The target is a NIPSNAP domain-containing protein from Pseudomonadota.

Target sequence: MTRLVEIRTYRLKPGVAEAFHHAVHTVAVPMLKSRNMDVVAYGHSDHEEATYYLIRSYASRAALEAEQDAFYGSSEWKNGPRAELVDRIETYMNTLIWLSEDAIISMRELNKA

Starting minibinder: SRKRRLTDEELDEIALRFLEELRERFGDDMDDAERYRKAQDYLDRHIHDFAGEGVDEEQVKENLSSTIVYFVKKGF

Modelled complex:
């Protein structure tokens, strides 16, 4: 069985990577998970520039659109962590690919201990 | 008397409807700055329709202005 995987990569403003990660790890990811969204992996990427990745999975393109609209349109997101996160992003790329559940299970190991 | 302030659930419902209307009207054929400007103008012209009678329009307008950020940037 396959799932739609969103691989989002960011170039961040200079000097903000640690603060960005702190907000992602302690606020944004817990909030996403509380909405039953599947956060597969996230963290600093292995670059000299301030860069970052966030990987999520969805059942379909329609599920992705509905879940993201509900989350990013919510008062909880808009009044909570949004400014702190979005203001630190210089640019991003968003890639959607279909992956097997076994591949996704392996990707989850990126953030284990 | 004071106008009624909406709950988060009510605001979220309005935000989803507003987002749908923006997508129907302002597609991907314009740049971010133009989409921002058009979405703000649309909100300013239609705030009473989104808020409804007896509602604090400034609360709703602030919330929907915030929704425009997602409409243009597609979120985090």
């Amino acid at each position: 069985m396959t799932r739609l995987v969103e691989i989002r990569t960011y170039r961040l403003k200079p000097g903000v990577a640690e603060a960005f990660h702190h907000a992602v790890h302690t606020v944004a990811v817990p909030m996403l998970k509380s909405r039953n969204m599947d956060v597969v992996a996230y963290g600093h990427s292995d670059h000299e520039e301030a860069t970052y990745y966030l990987i999520r999975s969805y059942a379909s393109r329609a599920a992705l659109e509905a879940e993201q609209d509900a989350f990013y349109g919510s008062s909880e997101w808009k009044n909570g962590p949004r400014a702190e996160l979005v203001d630190r992003i210089e640019t991003y790329m968003n890639t959607l690919i279909w992956l097997s559940e076994d591949a996704i299970i392996s990707m989850r190991e990126l953030n284990k201990a | 008397s004071r106008k009624r302030r909406l709950t988060d659930e009510e605001l979220d419902e309005i935000a989803l409807r507003f987002l749908e209307e923006l997508r129907e009207r302002f597609g991907d054929d314009m740049d971010d700055a133009e989409r921002y400007r058009k979405a703000q103008d649309y909100l300013d012209r239609h705030i009473h329709d989104f808020a409804g009678e007896g509602v604090d329009e400034e609360q709703v307008k602030e919330n929907l202005s915030s929704t425009i950020v997602y409409f243009v940037k597609k979120g985090f």

Every structure and every change in binding described here is a computed prediction, and none has been measured.

Q: The binder's Ala15, in helix 1, only grazes the target's Gly73 and Lys78. What does A15S do?

A: It is predicted to be neutral, so the starting design remains the parent, the best design so far. Ser15 hydrogen-bonds to Lys78 and the Gly73 backbone, but binder Ser66 loses its backbone bond to target Arg82, perhaps cancelling the gain.

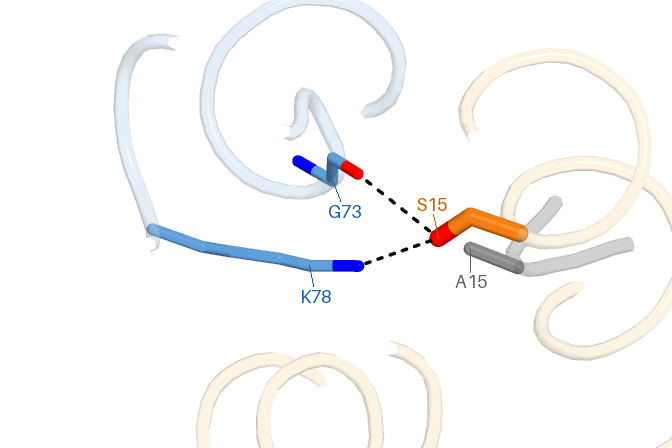
A15S beside target Gly73 and Lys78, with the old side chain gray, the new one orange and target residues blue. The close-ups each come from a single predicted structure, whose polar contacts are dashed; a bond that most other predictions lack is treated as absent in the text.

Q: Gly75, in the binder's terminal loop, hydrogen-bonds through its backbone to target Arg8. How does G75N fare?

A: It is superior by the score and becomes the parent. Asn75 merely brushes target Arg8, Val86, Ile89 and Tyr92, while binder Leu16 gains packing against target Ala70. These contacts do not clearly explain the improvement.

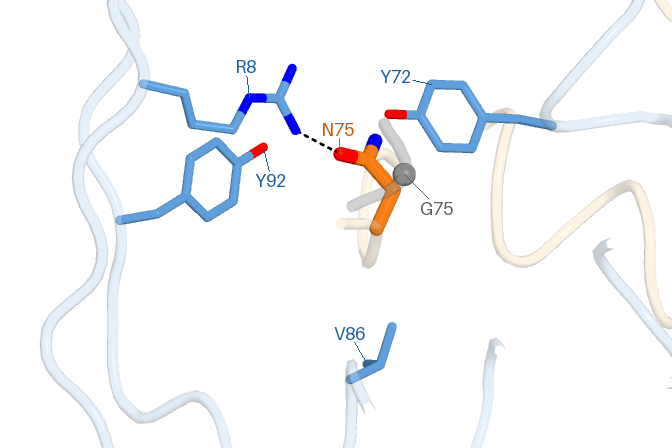
G75N with target Arg8, Tyr72, Val86 and Tyr92.

Q: Binder Leu11 grazes target Ser75. In binder helix 3, Val69 rests on target Arg82, and Tyr70 lies against target Asp69 and Tyr72, hydrogen-bonding to the aspartate. What about L11I+V69T+Y70F?

A: The combination is predicted to be strongly deleterious, and no reliable pose emerges. Losing the tyrosine hydroxyl may matter, but this trial cannot separate the replacements.

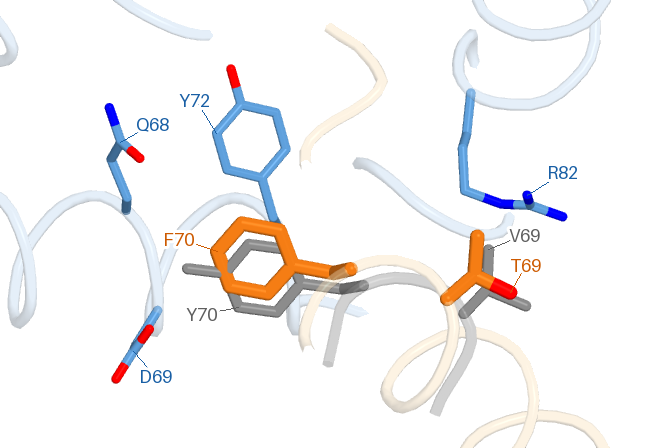
Y70F and V69T with target Gln68, Asp69, Tyr72 and Arg82.

Q: Arg23, in binder helix 1, forms a salt bridge with target Asp69. What follows from R23P?

A: It is predicted to destabilize the complex greatly. Pro23 makes no lasting target contact. Proline removes the positive charge and probably also disturbs the helix.

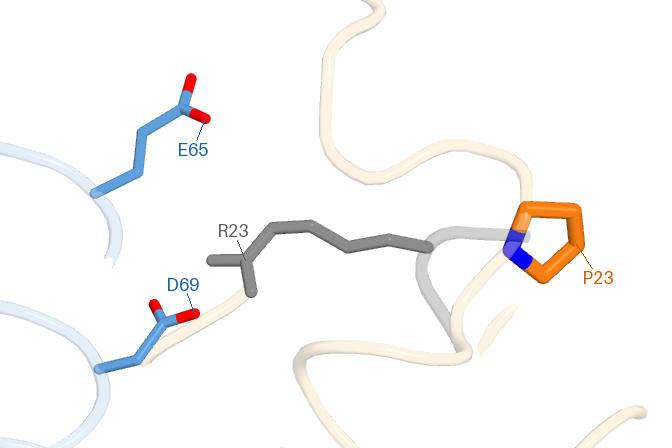
R23P with target Glu65 and Asp69.

Q: Lys74, in the binder's terminal loop, has no consistent contact with the target. What happens with K74G?

A: The variant is far inferior by the score. Gly74 skims target Tyr92, and binder Ser66 trades a hydrogen bond to target Arg82 for packing against target Lys78. Glycine may leave the loop too flexible.

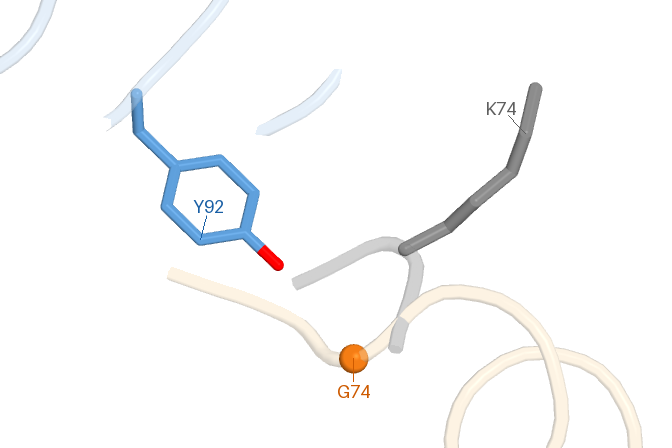
K74G with target Tyr92.

Q: Asp8, in binder helix 1, sits against target Ser75. How does D8N compare with the parent?

A: It is predicted to be deleterious. Asn8 keeps the contact, but binder Ser66 and Val69 lose their hold on target Arg82. Why removing this charge would affect another helix is unclear.

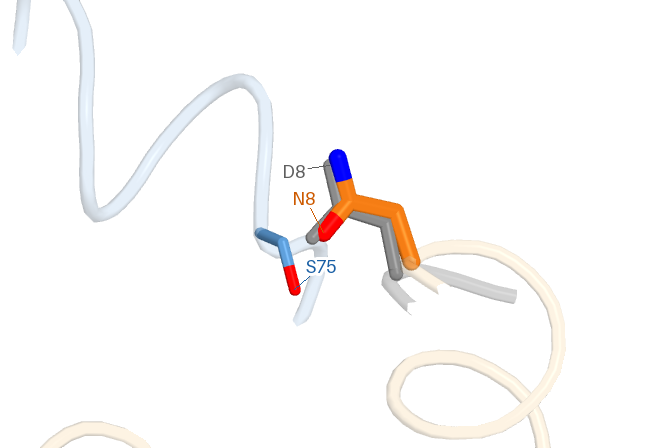
D8N with target Ser75.

Q: Leu16, in binder helix 1, leans on target Asp69 and Ala70. What is the effect of L16V?

A: The two designs are about level by the score, and the parent keeps leucine. Val16 retains only the Ala70 contact, suggesting that leucine's extra reach adds little.

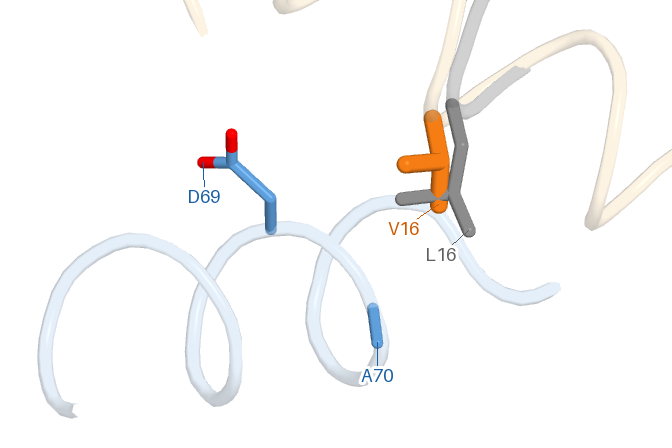
L16V with target Asp69 and Ala70.

Q: Asp12, in binder helix 1, rests on target Ser74 and hydrogen-bonds to the backbone and side chain of target Ser75. Binder Asp8 also touches Ser75, while binder Lys73 has no regular partner. What does D8Q+D12N+K73R do?

A: It is predicted to destabilize the complex severely. Gln8 and Asn12 keep the serine contacts, Asn12 adds a hydrogen bond to target Glu76, and Arg73 grazes target Tyr92. Binder Ser66 and Val69 release target Arg82, which may contribute, but no single replacement can be blamed.

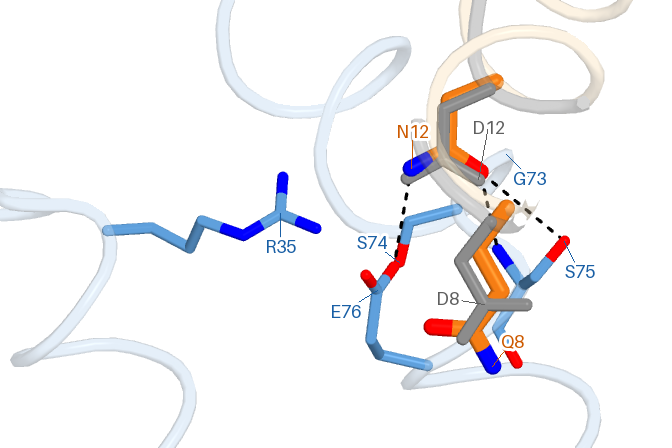
D12N and D8Q with target Arg35, Ser74, Ser75 and Glu76.

Q: Binder Asp12 holds the target's serine pair, Arg23 pairs with target Asp69, and binder Lys73 is unengaged. How does D12M+R23N+K73L fare?

A: By the score it is far inferior, with no dependable pose. A plausible cause is that helix 1 loses both the aspartate's hydrogen bonds and the arginine's salt bridge.

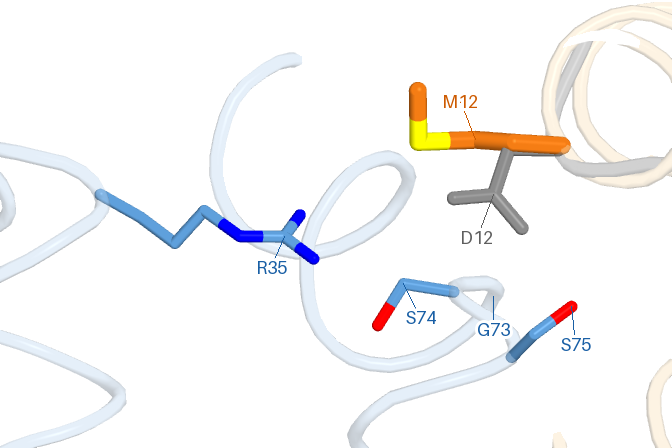
D12M laid onto the parent's pose, with target Arg35, Gly73, Ser74 and Ser75.

Q: Ser66, in binder helix 3, hydrogen-bonds to target Arg82 through both backbone and side chain. What comes of S66D?

A: The replacement is predicted to be deleterious. Asp66 forms a salt bridge with Arg82 and packs against it and target Lys78, but binder Val69 loses its Arg82 contact. The new charge pair may not repay the interactions it displaces.

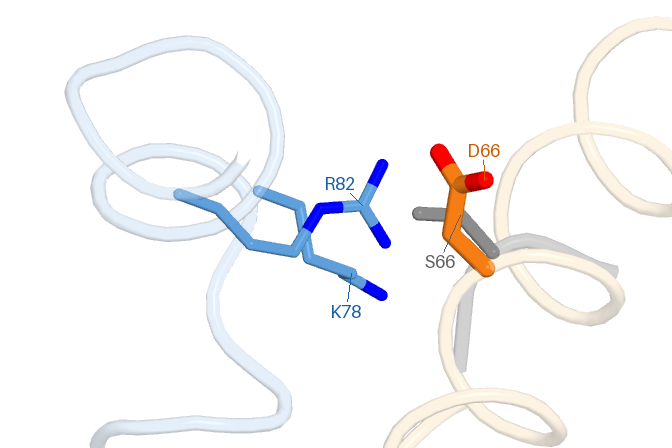
S66D with target Lys78 and Arg82.

Q: Binder Asp8 and Asp12 both meet target Ser75, while binder Lys74 lacks a steady partner. What about D8R+D12E+K74D?

A: This set is predicted to be highly deleterious, and the binder cannot be placed with confidence. Longer side chains may fit poorly against the serine, though either charge reversal could also be responsible.

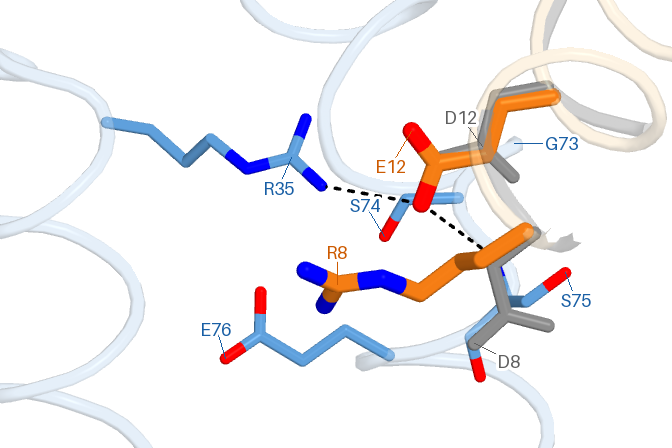
D12E and D8R with target Arg35, Ser74, Ser75 and Glu76.

Q: Thr67, in binder helix 3, hydrogen-bonds to target Lys78. What if it changes along with the binder's serine-facing aspartates, in D8T+D12L+T67Q?

A: The result is far inferior by the score and yields no trustworthy pose. Leucine cannot reproduce Asp12's side-chain hydrogen bonds, which is one possible reason.

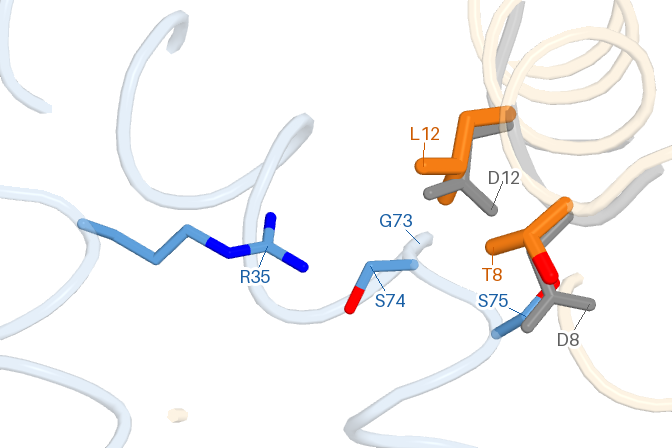
D12L and D8T laid onto the parent's pose, with target Arg35, Gly73, Ser74 and Ser75.

Q: What does D12Q do alone, at the binder's contact with target Ser74 and Ser75?

A: It is predicted to destabilize the complex greatly, leaving the pose uncertain. Glutamine is longer and uncharged, so this site probably favors a short carboxylate, well suited to accepting hydrogen bonds at the start of a target helix.

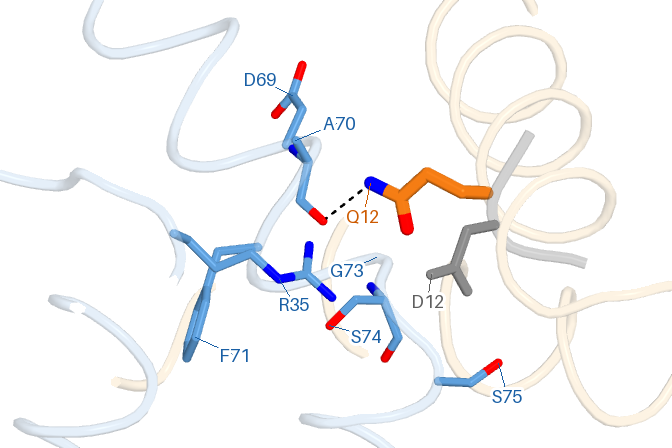
D12Q with nearby target residues, including Arg35, Gly73, Ser74 and Ser75.

Q: The binder's terminal Phe76 nestles among target Tyr10, Phe20, Val24, Ala28, Leu54, Tyr72, Trp77 and Leu85. What happens when it changes with the binder's serine-bound Asp12 and unengaged Lys74, in D12E+K74N+F76W?

A: The trio is predicted to be strongly deleterious. Trp76 also reaches target Leu32 and Ile89, Asn74 hydrogen-bonds to target Arg8, Gln68 and Asn94, and Glu12 forms a salt bridge with target Arg35. However, position 12 loses its bonds to target Ser75, and position 76 its backbone bond to Arg8. Those losses may outweigh the additions.

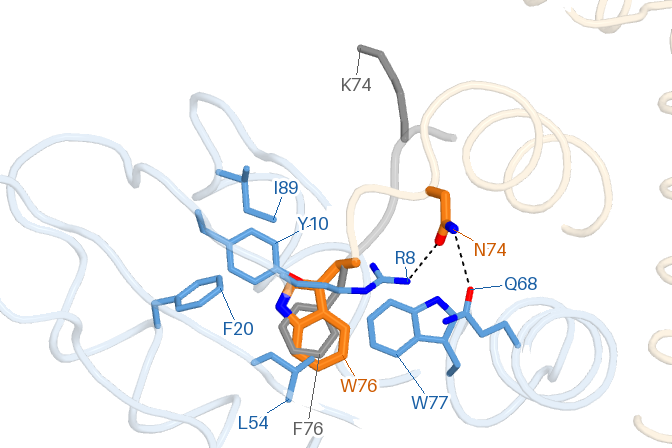
F76W and K74N with target residues including Arg8, Tyr10, Gln68 and Trp77.

Q: Leu19, in binder helix 1, lies against target Asp69. How does L19A turn out?

A: It is far inferior by the score. Ala19 still touches Asp69, and shifts elsewhere offer no clear explanation. Leucine's bulk may support the interface or the binder's own fold.

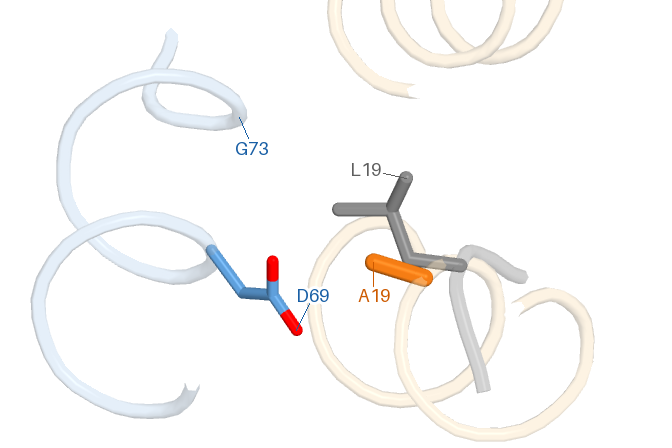
L19A with target Asp69 and Gly73.

Q: Leu11, in binder helix 1, makes only glancing contact with target Ser75. What does L11P bring?

A: It is predicted to destabilize the complex sharply. Pro11 still grazes Ser75, but binder Asp8 and Leu16 lose packing against target Ser75 and Ala70, respectively. Proline lacks a backbone amide hydrogen and likely distorts the helix.

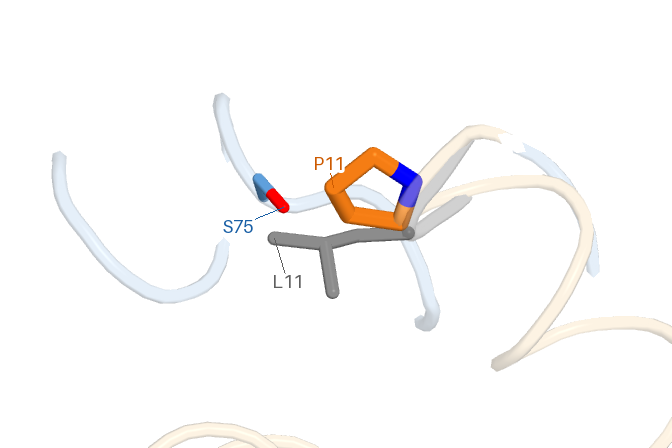
L11P with target Ser75.

Q: Binder Phe76 occupies a hydrophobic pocket, with its backbone bonded to target Arg8 and Tyr72. What is the effect of F76V?

A: Valine is predicted to be severely deleterious. It only brushes target Arg8, Tyr10, Tyr72 and Val86, and is apparently too small to fill the space the ring occupies.

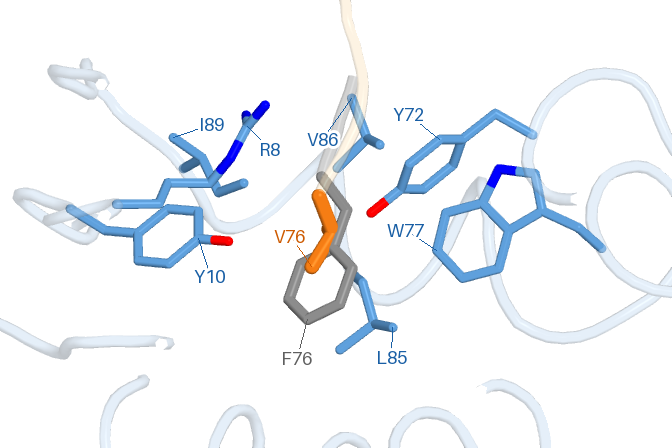
F76V with target residues including Arg8, Tyr10, Tyr72 and Val86.

Q: Binder Asp8 touches target Ser75, Thr67 hydrogen-bonds to target Lys78, and Asn75 sits loosely near target Arg8 and Val86. How does D8N+T67D+N75D fare?

A: It is predicted to stabilize the complex and becomes the parent. Asn8 stays against Ser75, and Asp67 forms a salt bridge with Lys78. Asp75 pairs with target Arg82, packs against Val86 and bonds through its backbone to Arg8, while binder Ser66 and Val69 lose their grip on Arg82. Since D8N alone is inferior by the score, the new salt bridges probably drive the gain, though neither is isolated.

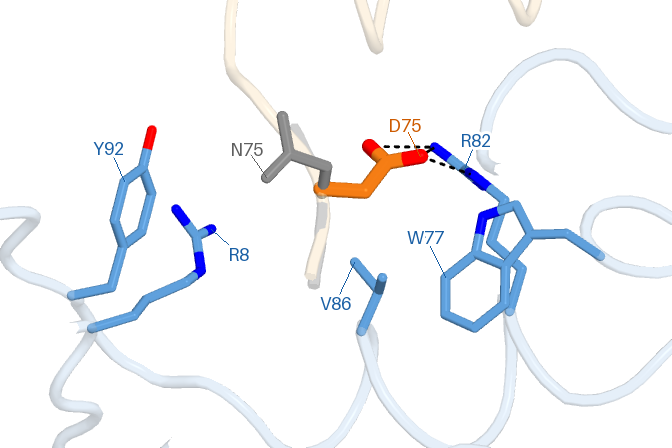
N75D with target Arg8, Trp77, Arg82, Val86 and Tyr92.

Q: Binder Val69 now only skims target Arg82. What does V69D do?

A: It is predicted to be beneficial and is carried forward. The binder's new Asp69 forms a salt bridge with Arg82, the likely source of the gain. Binder Asp75 also settles against target Tyr72 and Trp77, giving up its backbone bond to target Arg8.

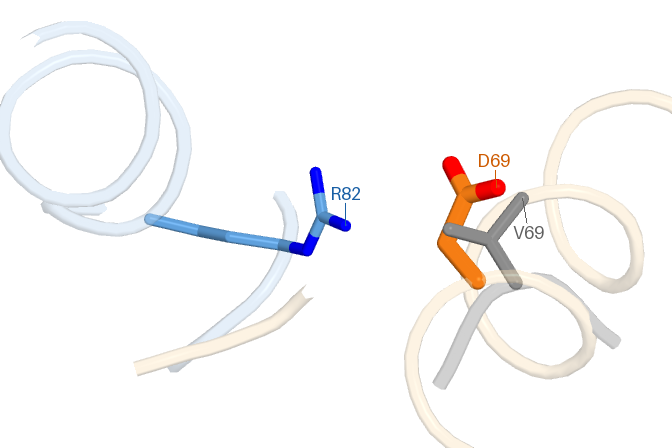
V69D with target Arg82.

The best design overall carries D8N+T67D+V69D+G75D relative to the start. It is far superior by the score, and its interface is predicted with confidence.

Final sequence: SRKRRLTNEELDEIALRFLEELRERFGDDMDDAERYRKAQDYLDRHIHDFAGEGVDEEQVKENLSSDIDYFVKKDF

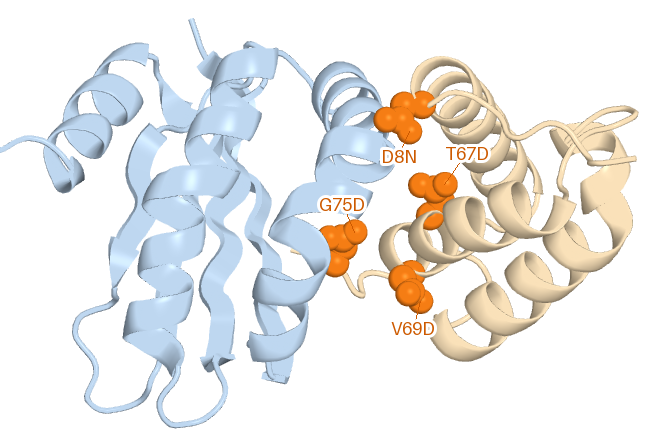
The final complex, with the target pale blue, the binder pale orange and side chains that differ from the start as orange spheres.

For this target, the predictions favor a binder with phenylalanine at position 76 to fill the hydrophobic pocket, and aspartate at 12 to hydrogen-bond with target Ser75. They favor surrounding the target's Asp69 with the binder's bulky Leu19, positive Arg23 and hydrogen-bonding Tyr70. The target's basic residues are best met by binder aspartates, at 67 for Lys78 and at 69 and 75 for Arg82. Placement matters, since aspartate at binder position 66 is predicted to be deleterious despite its salt bridge.

Binder positions 15 and 16 appear to tolerate modest replacements. The predictions argue against proline in helix 1, glycine at 74, shrinking the side chains at 19 or 76, and replacing Asp12, even with a close chemical relative.